Target, thioredoxin domain-containing protein 9: MEGNGSIDMFSEVLENQFLQAAKLVENHLDSEIQKLDQIGEDELELLKEKRLAALRKAQQQKQEWLSKGHGEYREIGSERDFFQEVKESEKVVCHFYRDTTFRCKILDRHLAILAKKHLETKFLKLNVEKAPFLCERLRIKVIPTLALLRDGKTQDYIVGFTDLGNTDDFTTETLEWRLGCSDVINYR

Starting binder, a 91-residue miniprotein: DREFDEAMDRHERALAVKARWFRRLFRREERALRRLRAAGASEEAIAAFRRAFLALRRRVSRRVRAAFGEPDLLDRLEAGYERYERRRRGR

Modelled complex:
Amino acid sequence: MEGNGSIDMFSEVLENQFLQAAKLVENHLDSEIQKLDQIGEDELELLKEKRLAALRKAQQQKQEWLSKGHGEYREIGSERDFFQEVKESEKVVCHFYRDTTFRCKILDRHLAILAKKHLETKFLKLNVEKAPFLCERLRIKVIPTLALLRDGKTQDYIVGFTDLGNTDDFTTETLEWRLGCSDVINYR
Amino acid sequence: DREFDEAMDRHERALAVKARWFRRLFRREERALRRLRAAGASEEAIAAFRRAFLALRRRVSRRVRAAFGEPDLLDRLEAGYERYERRRRGR
Repeated sequence: MEGNGSIDMFSEVLENQFLQAAKLVENHLDSEIQKLDQIGEDELELLKEKRLAALRKAQQQKQEWLSKGHGEYREIGSERDFFQEVKESEKVVCHFYRDTTFRCKILDRHLAILAKKHLETKFLKLNVEKAPFLCERLRIKVIPTLALLRDGKTQDYIVGFTDLGNTDDFTTETLEWRLGCSDVINYR
Repeated sequence: DREFDEAMDRHERALAVKARWFRRLFRREERALRRLRAAGASEEAIAAFRRAFLALRRRVSRRVRAAFGEPDLLDRLEAGYERYERRRRGR
């Protein structure tokens, strides 16, 4: 009998839920499309009003994020800066990197793209040689590591490339998806 | 401090559980996406599937946090850093 541990049984349950969820999402999407086709003129005007209000709110939110330095992927120079940067923003991705590690340069390319796309998230990098205290206390042992933080709490780590298909050739979309799994970006 | 280390131990165990689940779910999503595309699913359906899969991973993360706790340690970490800096500069 396969799956004789609690972790193995949990895996099988999630796989079945995963397949069922995919089927339900397809059915739900078809239903939503039919509802949109049946929207009357009064409901359409209400939807337009809601859309305009949402656009104004989104623009205000965008300005707030830009004022906090979001929209760029930037290096911070010290561990002290890390604490300030994390406190300022709801969603933070911090790349603990080393200059001599090629995989860090691979992540840099993807993160620079995602920082421009996801203004809601602050994207930072910190050289581990400048961060001995943080690496010890946060137990960052493998480089590269992405620390994923929400509301000042560590939500997750992406350690090396094992969560990205264990390849150097992962796409920006794969990294984006993985960040969304940890709620540190607004994933489409 | 001992409370910080105990909280980090719990958090590290939670992350190990999540890492195993994310690796398995990544592979399962790829399989499911291939099957959906082979069945002729639209790109809108594919996107909806990815959103549902993300919701499932969020549910797993919530369950792991409930079982192991969520560390709220930034202030303690910063206080520890200030002590570390004083000792380093104090020579």

The binder's three helices met a broad site. The first ran from target R137 and R139 past Y157 to W177, the second lay against target F18, W177 and C181, and the third covered target F83 and F133. A loop between the last two helices touched target K153.

All structures and binding outcomes here came from computation, and none was measured. Each trial altered the template, meaning the best design up to that point. Residues belong to the binder unless labelled as the target's.

## Trial 1: D72V

Loop residue D72 rested against target K153. With the template as the baseline, D72V raised predicted affinity and was kept. The binder shifted, and V72 formed a backbone hydrogen bond with target T154. Valine favors an extended backbone, which may have helped this pairing.

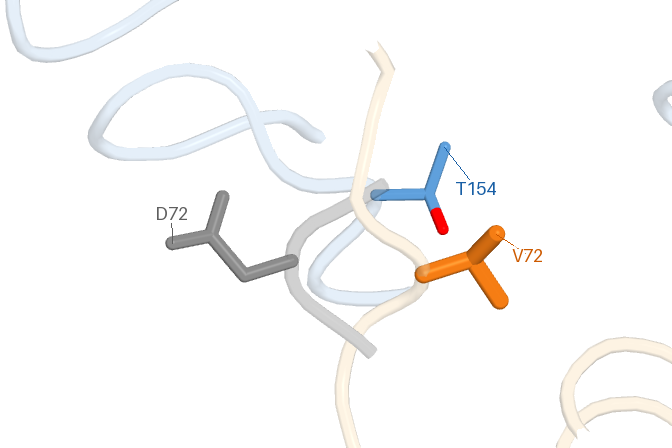
D72V beside target T154, with the old side chain gray, the new one orange and target residues blue. Here and below, any dashes link polar atoms that lie close in one sampled model; the description keeps to bonds found in a majority of the models.

## Trial 2: E78L

In helix 3, E78 touched target F83 and formed a salt bridge with target K87. For predicted binding, E78L was harmful. Leucine retained the aromatic contact but could not pair with the lysine, which probably explained the cost.

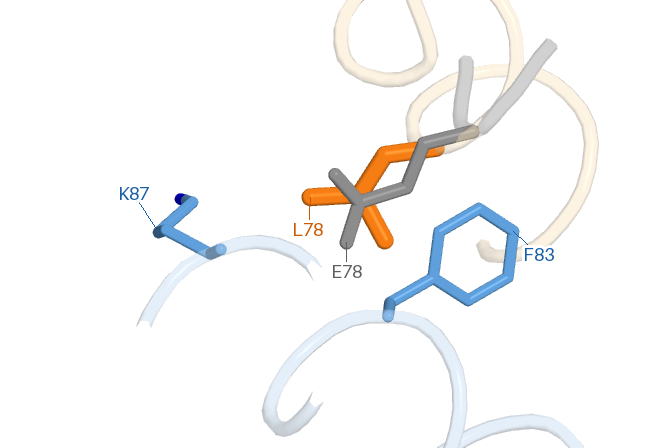
E78L with target F83 and K87.

## Trial 3: M8D, Y84M

M8, in helix 1, lay against target L138 and R139, and Y84, in helix 3, against target F133. Under M8D and Y84M, computed affinity went down. M84 preserved its contact, and D8 paired with target R139 and K141, but the binder moved and F4 and D5 lost their hold on target R137. The new salt bridges apparently did not repay those losses.

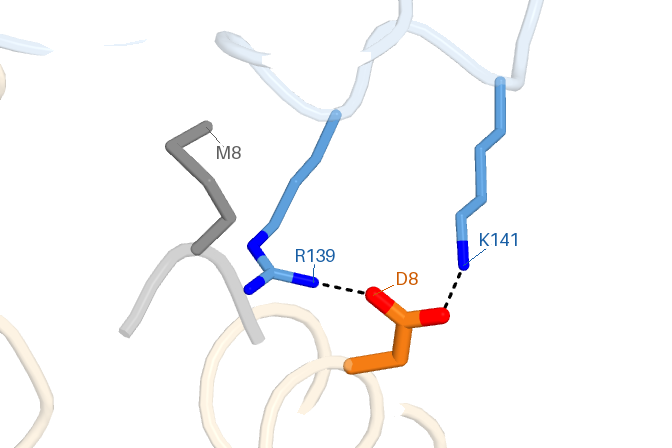
M8D with target R139 and K141.

## Trial 4: F22A, F53M, R57Y

F22, in helix 1, touched target D163, W177 and R178. In helix 2, F53 grazed target L14 and R57 leaned on target W177. Together, F22A, F53M and R57Y raised predicted affinity, and all were carried forward.

A22 retained only target D163, M53 settled against target L14, and Y57 hydrogen-bonded to target D156 while touching target C181. Removing bulk may have let the helices reseat, though no substitution could be credited individually.

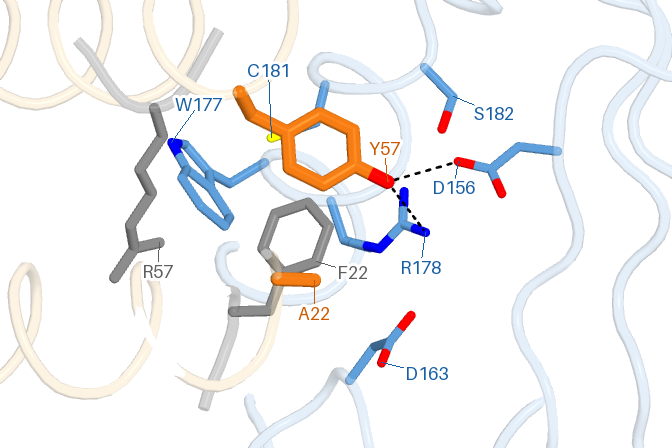
F22A and R57Y among target D156, D163, W177, R178 and C181.

## Trial 5: R50H, V72L, Y81L

R50, in helix 2, contacted target W177, V72 bonded to target T154, and Y81, in helix 3, touched target E79, R80, F83 and F133. For modelled binding, R50H, V72L and Y81L were jointly harmful. Every position kept its partners, although L72 lost some hydrogen bonding, so the contacts offered little explanation.

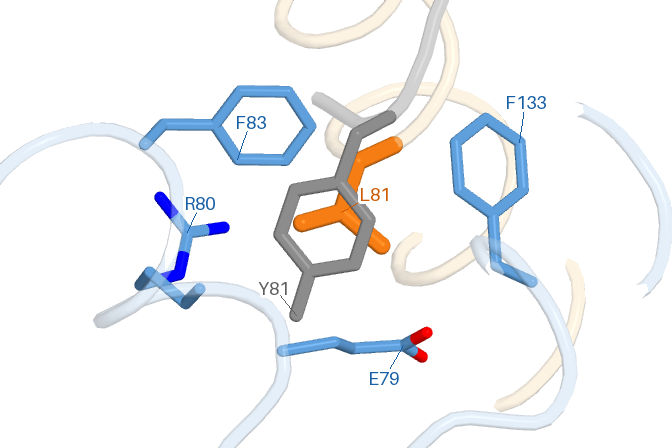
Y81L with target E79, R80, F83 and F133.

## Trial 6: E12G, R51K

E12, in helix 1, paired with target R139 and K141, while R51, in helix 2, lay along target Y187 and hydrogen-bonded to target R188. Under E12G and R51K, predicted affinity went down. G12 made no lasting contact, and K51 only brushed target R188. Either loss could have mattered, as could glycine's tendency to loosen helices.

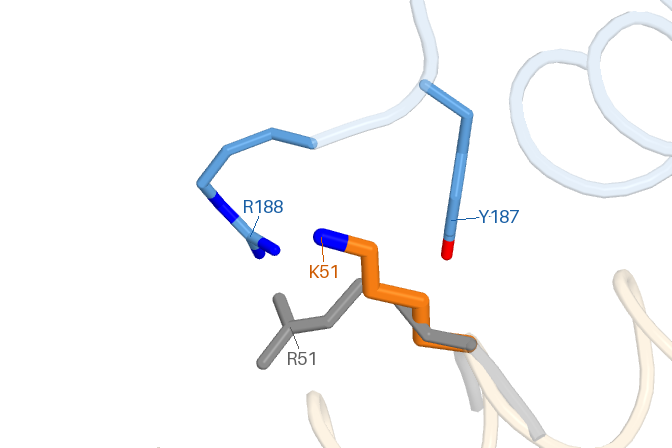
R51K with target Y187 and R188.

## Trial 7: E29L, L54I

E29, in helix 1, touched target W177, and L54 sat against target G180, C181 and Y187. Relative to the template, E29L and L54I raised computed affinity, and both were adopted. L29 stayed on target W177, which I54 and F26 now reached too. A more hydrophobic enclosure of that ring was the likely benefit.

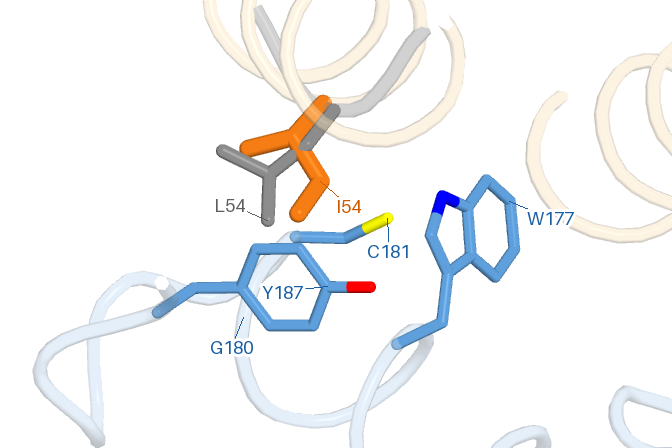
L54I with target W177, G180, C181 and Y187.

## Trial 8: V17A

V17, in helix 1, had no lasting target contact. For predicted binding, V17A was very harmful. Alanine made no contact either, but K18 lost its bond to target Q155 and F26 left target W177. The effect seemed indirect, perhaps through packing within the binder.

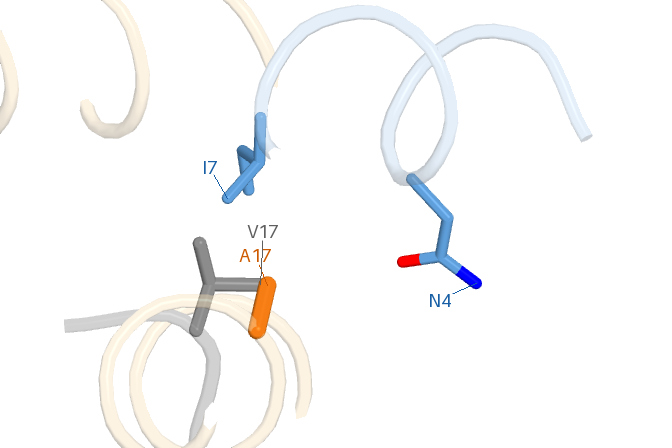
V17A near target N4 and I7.

## Trial 9: F26K, A67R, V72S

F26, in helix 1, touched target L164, G165, T174 and W177, V72 bonded to target T154, and A67, in helix 2, had no target partner. Under F26K, A67R and V72S, modelled affinity held roughly steady, and the template stayed.

K26 reached target D163, L164 and T174, S72 lost its hydrogen bonds, and R67 remained unengaged. A new salt bridge from R23 to target D163 may have offset the losses.

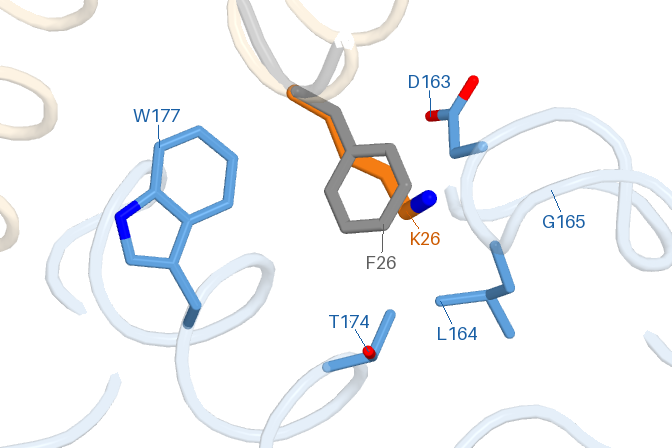
F26K with target D163, L164, G165, T174 and W177.

## Trial 10: A19N, V60I, F68W

A19, in helix 1, grazed target D163, while V60 and F68, in helix 2, lacked target partners. Against the template, A19N, V60I and F68W sharply lowered predicted affinity. Their own contacts were unchanged, but K18 lost target Q155 and approached the like-charged target R178. The larger side chains may have disturbed the helical bundle.

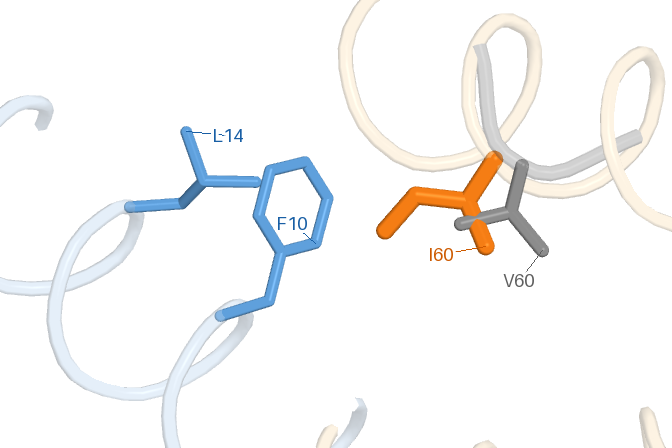
V60I near target F10 and L14.

## Trial 11: M8D, R50M, I54V

M8 touched target L138 and R139, R50 engaged target E173, W177 and Y187, and I54 met target W177, G180, C181 and Y187. For computed binding, M8D, R50M and I54V were very harmful. D8 found no partner, M50 kept only its packing with target W177, and the shorter V54 no longer reached that ring. Several anchors probably weakened at once.

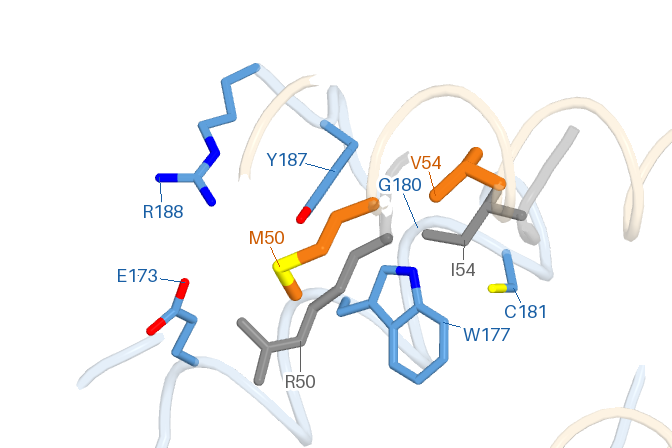
I54V and R50M with target E173, W177, G180, C181 and Y187.

## Trial 12: L15Y, A32K, Y57F

In helix 1, L15 touched target D156 and Y157, and A32 had no target partner. Y57 hydrogen-bonded to target D156. Under L15Y, A32K and Y57F, predicted affinity went down. Y15 traded target D156 for V159, K32 made no contact, and F57 lacked the hydroxyl for its bond. Losing both links to the aspartate was a plausible cause.

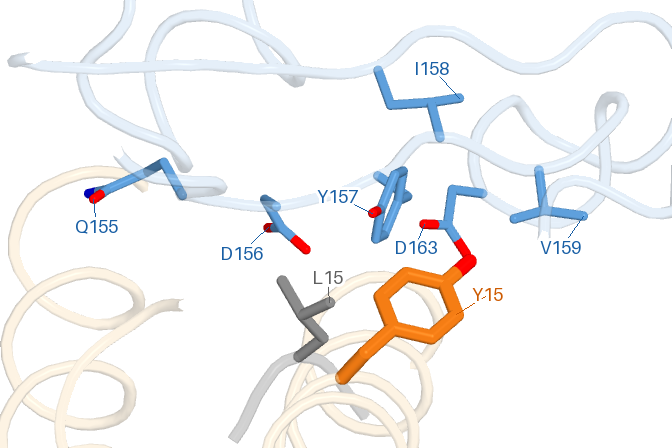
L15Y with target D156, Y157 and V159.

## Trial 13: A19L, L25M, V72I

A19 and L25, in helix 1, brushed target D163 and W177 respectively, and V72 bonded to target T154. Compared with the template, A19L, L25M and V72I greatly lowered modelled affinity. L19 changed little, I72 kept its bonds, and M25 reached target W177 as F26 left it. These contacts hardly explained so large a drop, though crowding was possible.

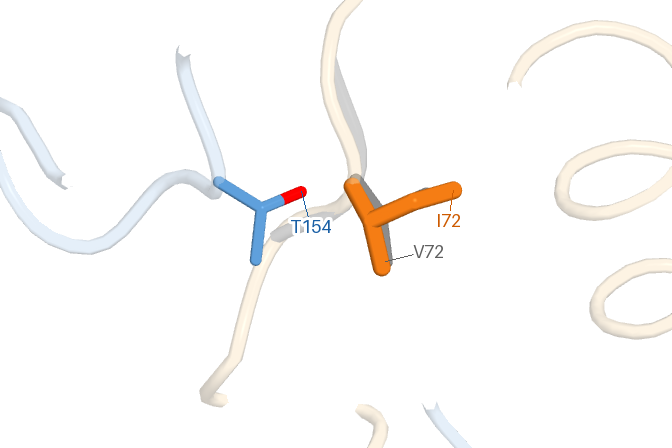
V72I with target T154.

## Trial 14: F4L, H11Q, L73P

In helix 1, F4 touched target R137 and H11 hydrogen-bonded to target T154. Loop residue L73 rested on target K153. For predicted binding, F4L, H11Q and L73P were beneficial, and they entered the template.

All three new residues only grazed the target, and V72 lost its backbone pairing, while W21 gained target I7 and R23 gained target D163. Proline may have stiffened the loop, but the cause remained unclear.

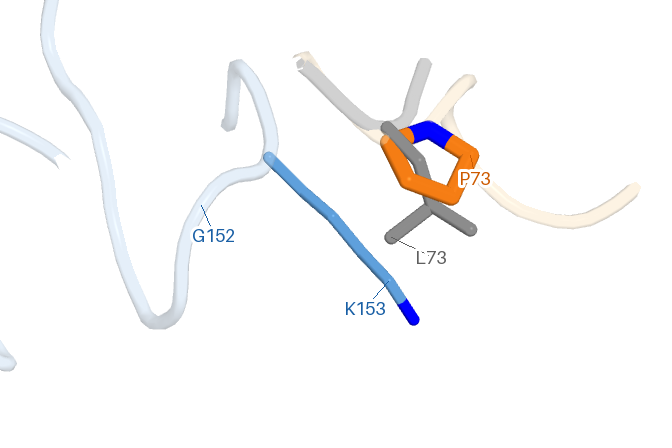
L73P with target G152 and K153.

## Trial 15: K18G, R28Q, A52R

In helix 1, K18 bonded to target Q155 and D156, and R28 engaged target D8, S11 and E12. A52, in helix 2, touched target F18. Under K18G, R28Q and A52R, computed affinity fell steeply. None of the replacements held a contact. Losing two salt bridges and a small hydrophobic contact probably all contributed.

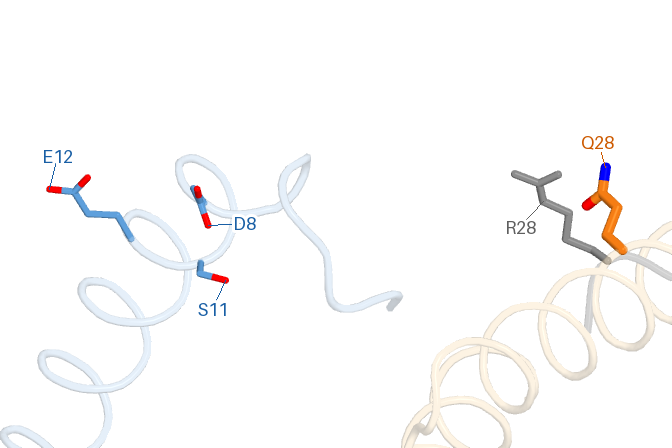
R28Q with target D8, S11 and E12.

## Trial 16: R24K, R65Y

R24, in helix 1, hydrogen-bonded to target N4, and R65, in helix 2, skimmed target Q155. R24K and R65Y kept predicted affinity near baseline and were not adopted. K24 touched target I7, and Y65 bonded to the backbone of target Q155, so one hydrogen bond may have replaced another.

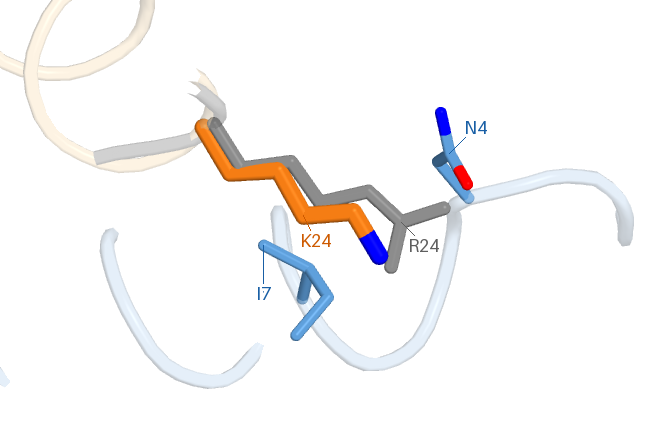
R24K with target N4 and I7.

## Trial 17: R35Y, I54D, L77E

R35, in helix 1, paired with target E15, I54 sat by target W177, and L77, in helix 3, covered target F83 and L138. For modelled binding, R35Y, I54D and L77E were severely harmful. No reliable complex emerged, so contacts could not be read. Placing acids on two hydrophobic patches was a likely cause, since burying unpaired charge is costly.

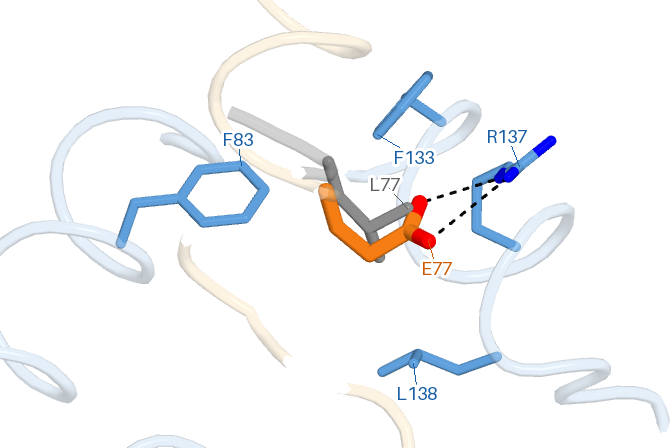
L77E with target F83, F133, R137 and L138.

## Trial 18: D5N, M8Q, E12I

In helix 1, D5 paired with target R137, M8 touched target L138, and E12 paired with target R139 and K141. Under D5N, M8Q and E12I, predicted affinity went down. N5 barely reached the target, Q8 bonded to the backbone of target R137, and I12 merely leaned on target R139. Neutral side chains apparently suited this basic patch less well.

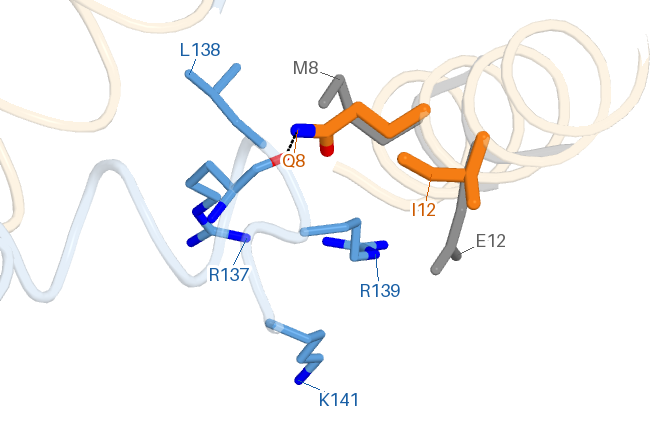
E12I and M8Q with target R137, L138, R139 and K141.

## What the predictions favored

The best design came from trial 14 and carried F4L, H11Q, F22A, E29L, F53M, L54I, R57Y, D72V and L73P. Its interface was confidently modelled, and its predicted binding was far better than the starting binder's.

Final binder: DRELDEAMDRQERALAVKARWARRLFRRLERALRRLRAAGASEEAIAAFRRAMIALYRRVSRRVRAAFGEPVPLDRLEAGYERYERRRRGR

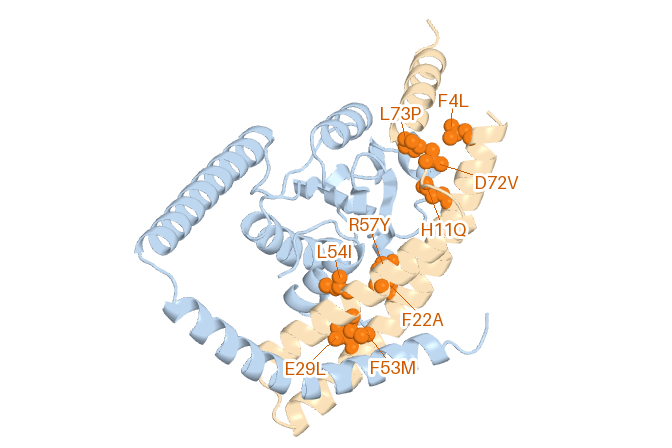
The final complex, with the target pale blue, the binder pale orange and substituted side chains as orange spheres.

The predictions favored hydrophobic side chains around target W177, supplied by L29, M53 and I54, and against target F83, F133 and L138, supplied by M8, L77 and Y81. Around those patches they favored complementary charge: acids at 5, 12 and 78 facing target R137, R139, K141 and K87, and bases at 18 and 28 facing target D156 and E12. Tyrosine at 57 added a hydrogen bond to target D156, while valine and proline suited loop positions 72 and 73.

They disfavored acids at 8, 54 and 77, glycine in place of charged helical contacts, and larger residues at 19, although these lessons came from combined substitutions. The single substitutions gave the firmest warnings, against trading the glutamate at 78 for leucine and against trimming V17, which mattered without any lasting contact with the target.